Engineer: A methionine on the target sits where both antibody chains meet it. The target is D-alanine--poly(phosphoribitol) ligase subunit 2 from Cyanophyceae, and the binder is an antibody Fv.

Target sequence: MTAEEIKPKIYSVVLSILPNTTEDQIADDSDIFALGLDSVNAMNLIFQLQDEFGVQFDMGEINLDNFRTVANIEELLKSKQSA

Starting design: VH: EVQLQESGPSLVKPSQTLSLTCSVTGDSSGILYLSWIRKFPGNKLEYMGYILYSGGPGYHPSLKSRISITRDTSKNQYYLQLNSVTTEDTATYYCASSGLDVWGAGTTVTVSS VL: DIVLTQSPATLSVTPGDSVSLSCRASQSVDKYLHWYQQKSHESPRLLIKYADQLASGIPSRFSGSGSGTDFTLSINSVETEDFGMYFCQQDKSNFFTFGGGTKLEIK

Here is the predicted structure of the unmutated complex.
Amino acid sequence: MTAEEIKPKIYSVVLSILPNTTEDQIADDSDIFALGLDSVNAMNLIFQLQDEFGVQFDMGEINLDNFRTVANIEELLKSKQSA
Amino acid sequence: EVQLQESGPSLVKPSQTLSLTCSVTGDSSGILYLSWIRKFPGNKLEYMGYILYSGGPGYHPSLKSRISITRDTSKNQYYLQLNSVTTEDTATYYCASSGLDVWGAGTTVTVSS
Amino acid sequence: DIVLTQSPATLSVTPGDSVSLSCRASQSVDKYLHWYQQKSHESPRLLIKYADQLASGIPSRFSGSGSGTDFTLSINSVETEDFGMYFCQQDKSNFFTFGGGTKLEIK
Repeated sequence: MTAEEIKPKIYSVVLSILPNTTEDQIADDSDIFALGLDSVNAMNLIFQLQDEFGVQFDMGEINLDNFRTVANIEELLKSKQSA
Repeated sequence: EVQLQESGPSLVKPSQTLSLTCSVTGDSSGILYLSWIRKFPGNKLEYMGYILYSGGPGYHPSLKSRISITRDTSKNQYYLQLNSVTTEDTATYYCASSGLDVWGAGTTVTVSS
Repeated sequence: DIVLTQSPATLSVTPGDSVSLSCRASQSVDKYLHWYQQKSHESPRLLIKYADQLASGIPSRFSGSGSGTDFTLSINSVETEDFGMYFCQQDKSNFFTFGGGTKLEIK
């Protein structure tokens, strides 16, 4: 998967998890937890990202630092694909 | 902010099961998994395992025949069981939040006859 | 398991000195290396995350560097409250491991 294909897929997954958030309310640096992500739907987001991108996140990667924003998620996914 | 507190017996006899509880108070909305760690006499730290918020646990291979990590989301509590303890299990036991950012105060358990 | 080797085991210094603590991993952990402080009768306290990111509330005299297998925690101008144990920890693998620790003590 190319770098140009990663971000649109992230947005698609995030918007599917946050049903009360529209595309114009979220940017690369928006705090997804402030938009309504909690522990339950954060785990759903993580599982859907693993499925969508064909990756397995290590436990050290499963934390708020890596999943707080679309930019954080993109950076993590790029590092998983180039490793 | 979130606070963690371990509780359980301070003395356990060899061959018994050690049972500990981690009670979570405050804002727990960011907990993605909960870990158990122990510190032996001599300051050696050992990661024992975790439980995901979704309920799936993971255990260190050296312990997986004897360890069980569970949770009760309605009580906001997490549990550690360690079966068939020996004196080598004497340690201070900690629970810690995702990324090992917030730790409980720790509870010291002595295994002795 | 990924083995983390810390050196020195003990470091005796005078307040005001600047020091560096080493952590070496048996295989690459990329930047998934974190530093903790533990004082007597206290829980570990996160100092540095991801090799070089200062944790919230930690004084700027603490800093970290490195990637892969060789990592350093630096304390610029040690203060009396800095004495205690320092541990490195990796979470590159699902079974986190800790270094054996460095004791920072007053000379």

How do the two fit together?

Analyst: All structures and binding effects here are computed, and none is measured. HC and LC mark the binder's heavy and light chains, each numbered sequentially rather than by an antibody scheme. That methionine, target Met59, lies among HC Tyr33, Tyr50 and Leu52 and LC Asn94 and Phe96. Elsewhere, the CDR-H1 backbone hydrogen-bonds to target Ser39, and LC tyrosines hydrogen-bond to target Glu61 and Asn63.

Engineer: What does HC Y53A do in CDR-H2?

Analyst: It is predicted to bind much more tightly and becomes the best design so far. Tyrosine lies against target Ser39 and Val40, while alanine reaches only Ser39. HC Ser29 and Ile31 each lose a backbone hydrogen bond to that serine, and LC Tyr50 loses contact with target Asp65. Those losses do not explain the gain, though the ring may have been crowding this helix.

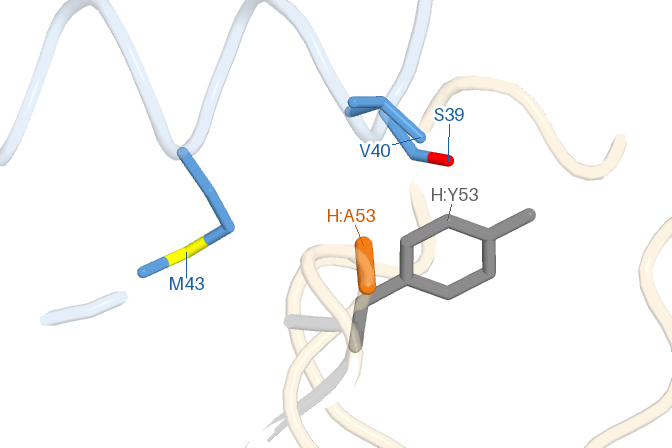
HC Y53A near target Ser39, Val40 and Met43, with the old side chain gray, the new one orange and target residues blue. The close-ups each come from a single predicted structure, whose polar contacts are dashed; the text goes by what most predictions agree on, which may be fewer bonds.

Engineer: With that alanine carried forward, what about HC L32D in CDR-H1?

Analyst: A large predicted loss. Leucine nestles against target Phe33, Ile62 and Asn63, whereas the aspartate candidate cannot be placed reliably. Burying a charge on this mostly nonpolar patch is probably costly.

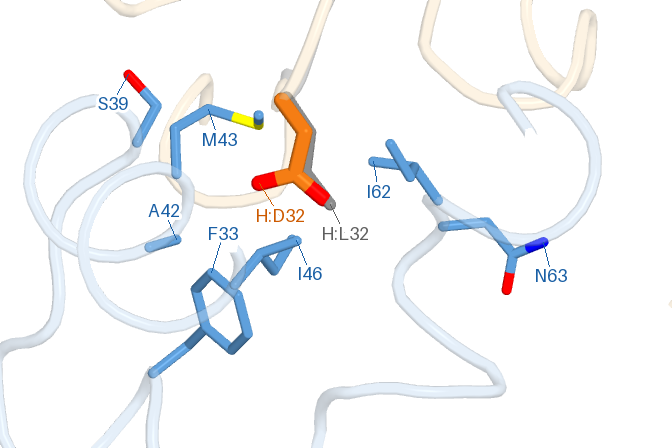
HC L32D overlaid on the earlier pose, with target residues including Phe33, Ile62 and Asn63.

Engineer: And LC F96M, in CDR-L3?

Analyst: Predicted binding is about the same, so the mutation is not kept. Phenylalanine touches target Met59 and Gly60, and methionine retains only Met59, suggesting that the ring's contact with Gly60 adds little.

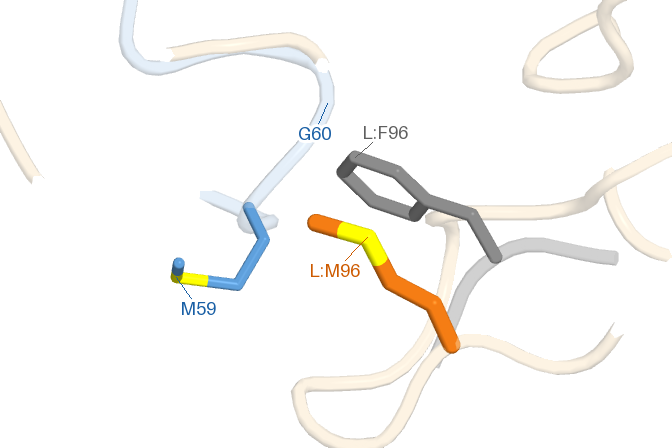
LC F96M beside target Met59 and Gly60.

Engineer: How does HC L32S fare?

Analyst: It is predicted to weaken binding greatly. Leucine's fit against target Phe33, Ile62 and Asn63 gives way to an uncertain docking arrangement. Serine is uncharged, so lost hydrophobic bulk could account for both this result and the aspartate's.

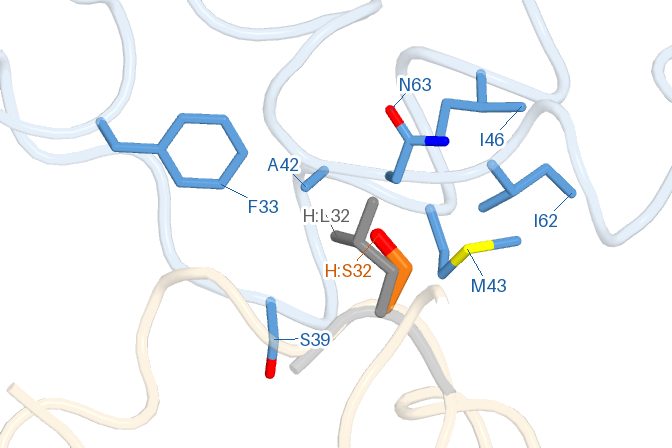
HC L32S overlaid on the earlier pose, with target residues including Phe33, Ile62 and Asn63.

Engineer: What happens with LC D91Q in CDR-L3?

Analyst: Predicted binding is essentially unchanged, and aspartate stays. Both side chains rest against target Gly60, so that contact does not seem to need a negative charge.

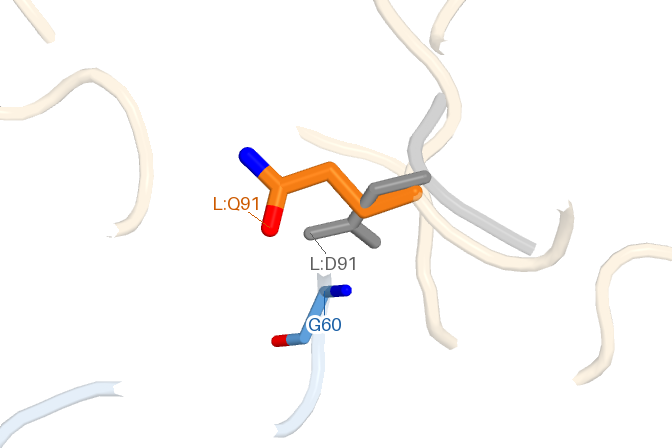
LC D91Q beside target Gly60.

Engineer: What about HC Y50F in CDR-H2?

Analyst: It is predicted to destabilize the complex. Either ring meets target Met59, so the contacts leave the loss unexplained. The missing hydroxyl may help position the ring or suit its partly polar surroundings.

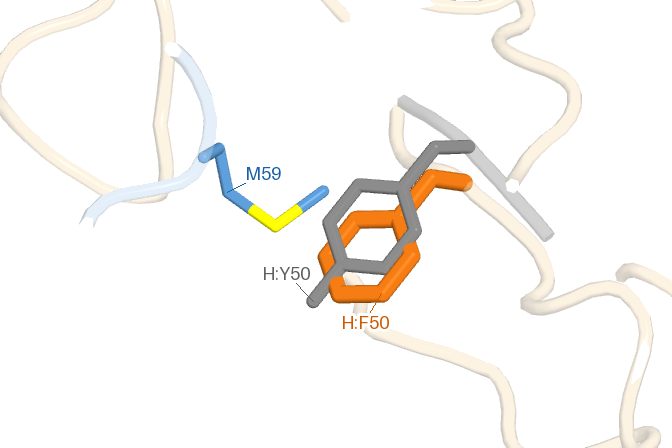
HC Y50F beside target Met59.

Engineer: And HC L32Q?

Analyst: This candidate is predicted to bind far more weakly. The binder sits differently, with glutamine hydrogen-bonding to target Asn41 in place of leucine's contacts with Phe33, Ile62 and Asn63. Glutamine is close to leucine in size, so together with aspartate and serine it points to a need for nonpolar character.

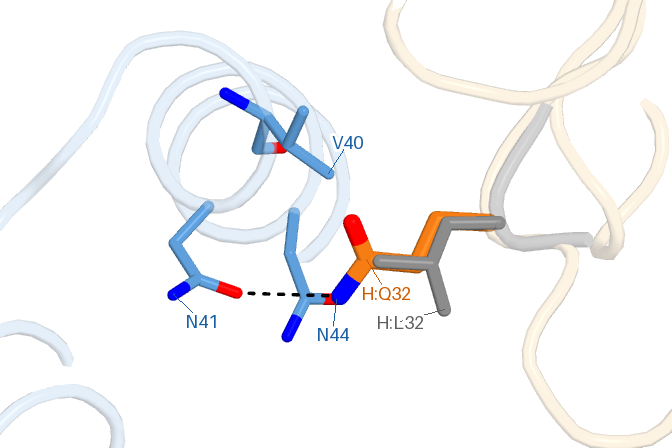
HC L32Q with the old binder overlaid on the new pose, near target Val40, Asn41 and Asn44.

Engineer: In CDR-H3, what does HC S98W do?

Analyst: It is predicted to destabilize the complex severely. Serine just grazes target Ile62, and with tryptophan no dependable binding geometry emerges. There is probably too little room for an indole ring.

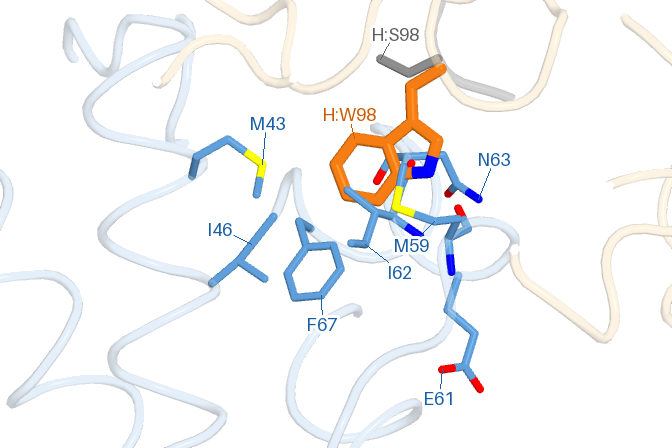
HC S98W overlaid on the earlier pose, with target residues including Met43, Met59 and Ile62.

Engineer: How about LC D91E?

Analyst: A predicted loss. Glutamate touches target Gly60 just as aspartate does, so the contacts offer no reason. Since the similarly long glutamine is tolerated, the trouble may lie in extending the charge farther out.

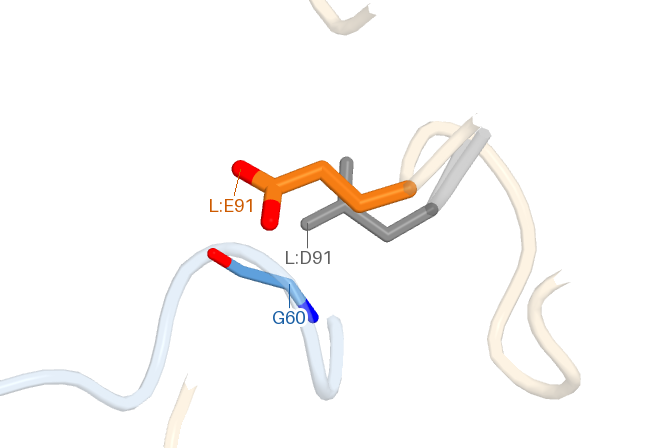
LC D91E beside target Gly60.

Engineer: What comes of HC S98F?

Analyst: Binding is predicted to weaken sharply. Serine's faint contact with target Ile62 is exchanged for a complex with no trustworthy placement. As with tryptophan, aromatic bulk seems not to fit.

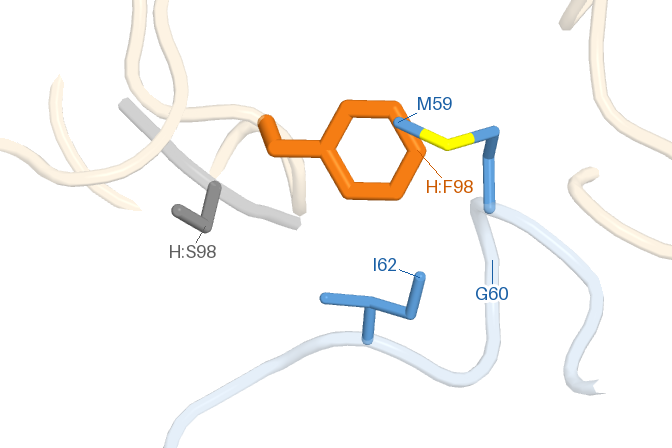
HC S98F overlaid on the earlier pose, with target Met59, Gly60 and Ile62.

Engineer: And HC Y50V?

Analyst: The predicted loss is large. Tyrosine lies against target Met59, while the valine candidate has no well-defined position on the target. A short, branched side chain probably cannot replace the ring's broad face, which fits the milder loss with phenylalanine.

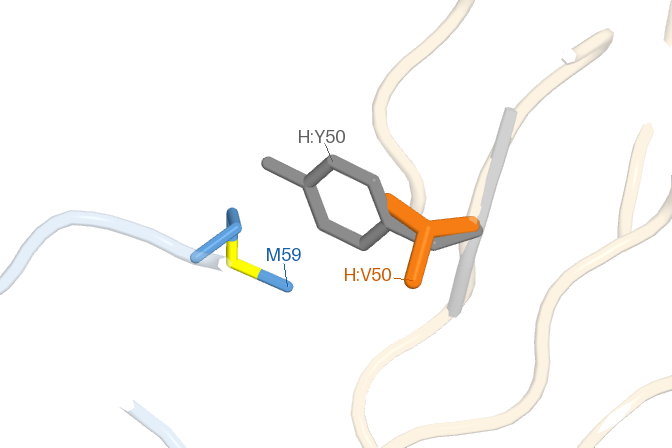
HC Y50V overlaid on the earlier pose, with target Met59.

Engineer: What does LC Y32F do in CDR-L1?

Analyst: It leaves predicted binding about level and is not adopted. Tyrosine's hydrogen bond to target Glu61 is replaced by close contact with Gly60 and Glu61. Either that bond is worth little or the new contact offsets its loss.

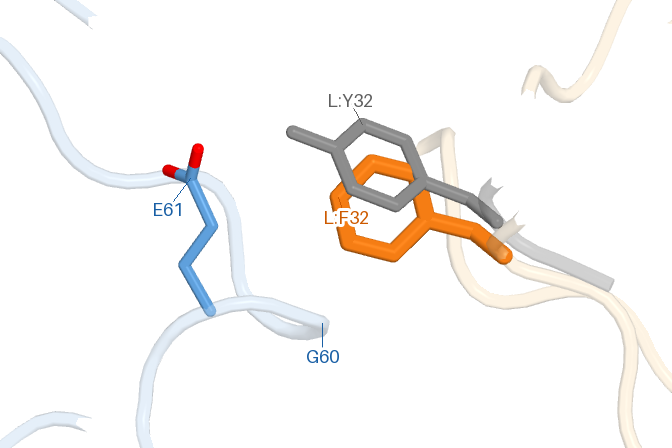
LC Y32F beside target Gly60 and Glu61.

Engineer: How does HC Y33I fare in CDR-H1?

Analyst: It is predicted to bind much more weakly. Tyrosine hydrogen-bonds to the backbone of target Met59 and presses against Met59 and Ile62, whereas isoleucine yields no reliable arrangement. Hydrophobicity alone appears insufficient, although this mutation cannot separate the ring's role from the hydroxyl's.

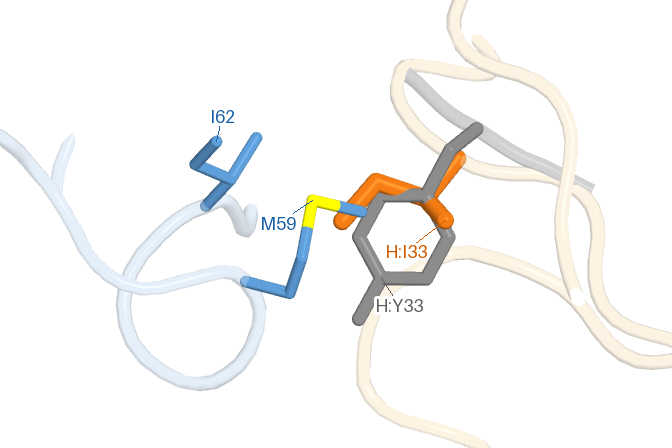
HC Y33I overlaid on the earlier pose, with target Met59 and Ile62.

Engineer: And HC G99L, in CDR-H3?

Analyst: It is predicted to weaken binding. Neither residue contacts the target consistently, so direct interactions do not explain it. Glycine may permit a loop shape that leucine disturbs.

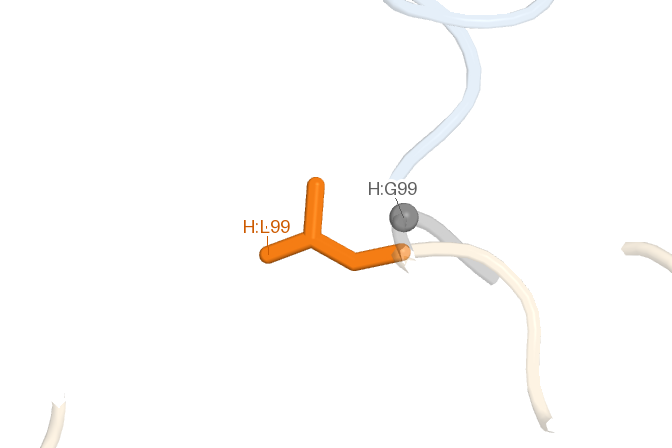
HC G99L, with no target residue close enough to be drawn.

Engineer: What about LC F96Q?

Analyst: It is predicted to strengthen binding and joins HC Y53A in the best design so far. Phenylalanine contacts target Met59 and Gly60, while glutamine only brushes Met59. Meanwhile HC Leu32 gains contact with target Leu64, and LC Asp91 with target Met59, although LC Asp30 comes near the like-charged target Asp58. Glutamine may let the surrounding interface settle better. Methionine gives no such gain, so removing the ring is unlikely to be the whole reason.

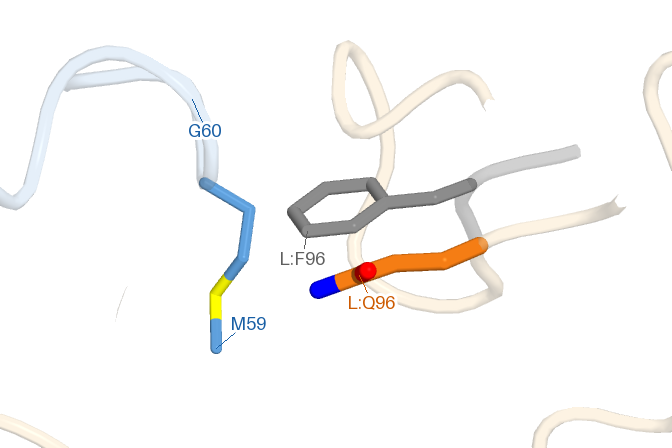
LC F96Q beside target Met59 and Gly60.

Engineer: On that background, what does LC Y32L do?

Analyst: A predicted gain, and it is carried into the best design so far. Tyrosine here lies along target Asp58, Gly60 and Glu61 and hydrogen-bonds to Glu61. Leucine keeps those neighbours without the bond, and LC Asp91 loses its contact with target Met59. No added contact explains the gain. Leucine's shape may suit this surface better than a ring, though phenylalanine's neutral result comes from a design lacking LC F96Q.

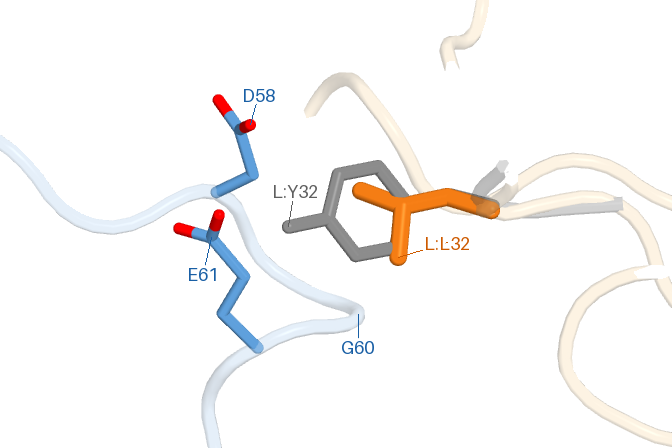
LC Y32L beside target Asp58, Gly60 and Glu61.

Engineer: And LC S93G, in CDR-L3?

Analyst: Predicted binding hardly moves, so serine remains. It only skims target Met59, and glycine makes no lasting contact, which suggests this side chain contributes little.

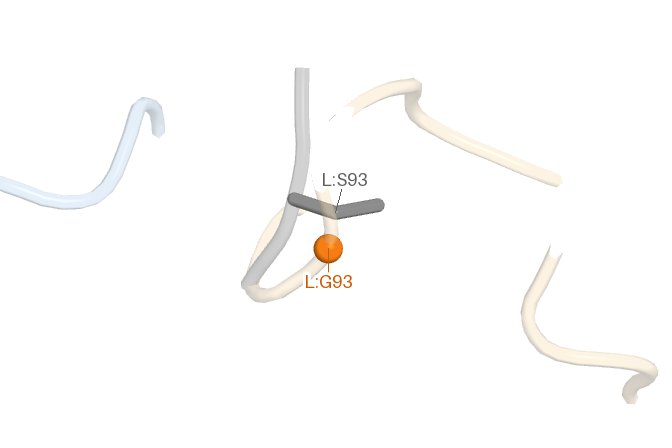
LC S93G, with no target residue close enough to be drawn.

Engineer: Which design is best overall?

Analyst: The one combining HC Y53A, LC F96Q and LC Y32L. It is predicted to bind far more tightly than the start, and its interface is modelled with confidence.

Final design: VH: EVQLQESGPSLVKPSQTLSLTCSVTGDSSGILYLSWIRKFPGNKLEYMGYILASGGPGYHPSLKSRISITRDTSKNQYYLQLNSVTTEDTATYYCASSGLDVWGAGTTVTVSS VL: DIVLTQSPATLSVTPGDSVSLSCRASQSVDKLLHWYQQKSHESPRLLIKYADQLASGIPSRFSGSGSGTDFTLSINSVETEDFGMYFCQQDKSNFQTFGGGTKLEIK

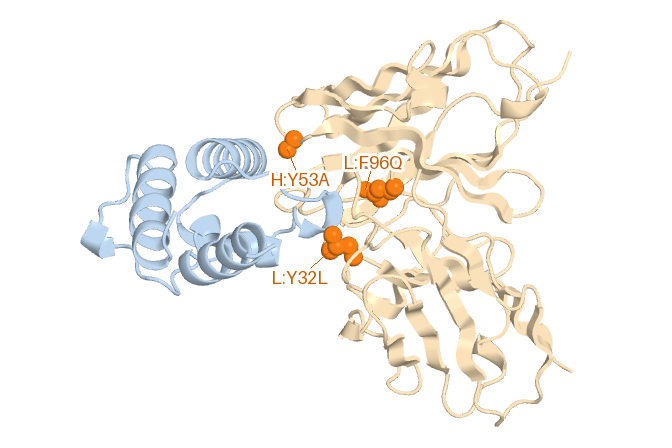
The whole final complex, with the target pale blue, the binder pale orange and side chains that differ from the start as orange spheres.

Engineer: So what does this target want from a binder?

Analyst: The predictions favor nonpolar and aromatic side chains at the centre of the interface. HC Leu32 sits against target Ser39, Ile62, Asn63 and Leu64. HC Tyr33 and Tyr50 flank target Met59, and tyrosine beats the replacements tried at both positions. HC Leu52 covers target Met43 and Phe47, though no candidate tests it.

Around that centre, they favor less bulk in place of certain rings: alanine at HC 53 beside target Ser39, leucine at LC 32 along target Asp58, Gly60 and Glu61, and polar glutamine at LC 96. Polar links complete the modelled interface. LC Tyr50 hydrogen-bonds to target Asn63 and the Gly60 backbone, the LC Asp91 backbone pairs with that of target Met59 and Gly60, and LC Lys92 forms a salt bridge with target Asp58.

The predictions argue against polar or charged residues at HC 32, branched aliphatic ones at HC 33 and 50, aromatic rings at HC 98, leucine at HC 99 and glutamate at LC 91. Overall, they appear to favor a comfortable fit around an intact hydrophobic centre over keeping every hydrogen bond.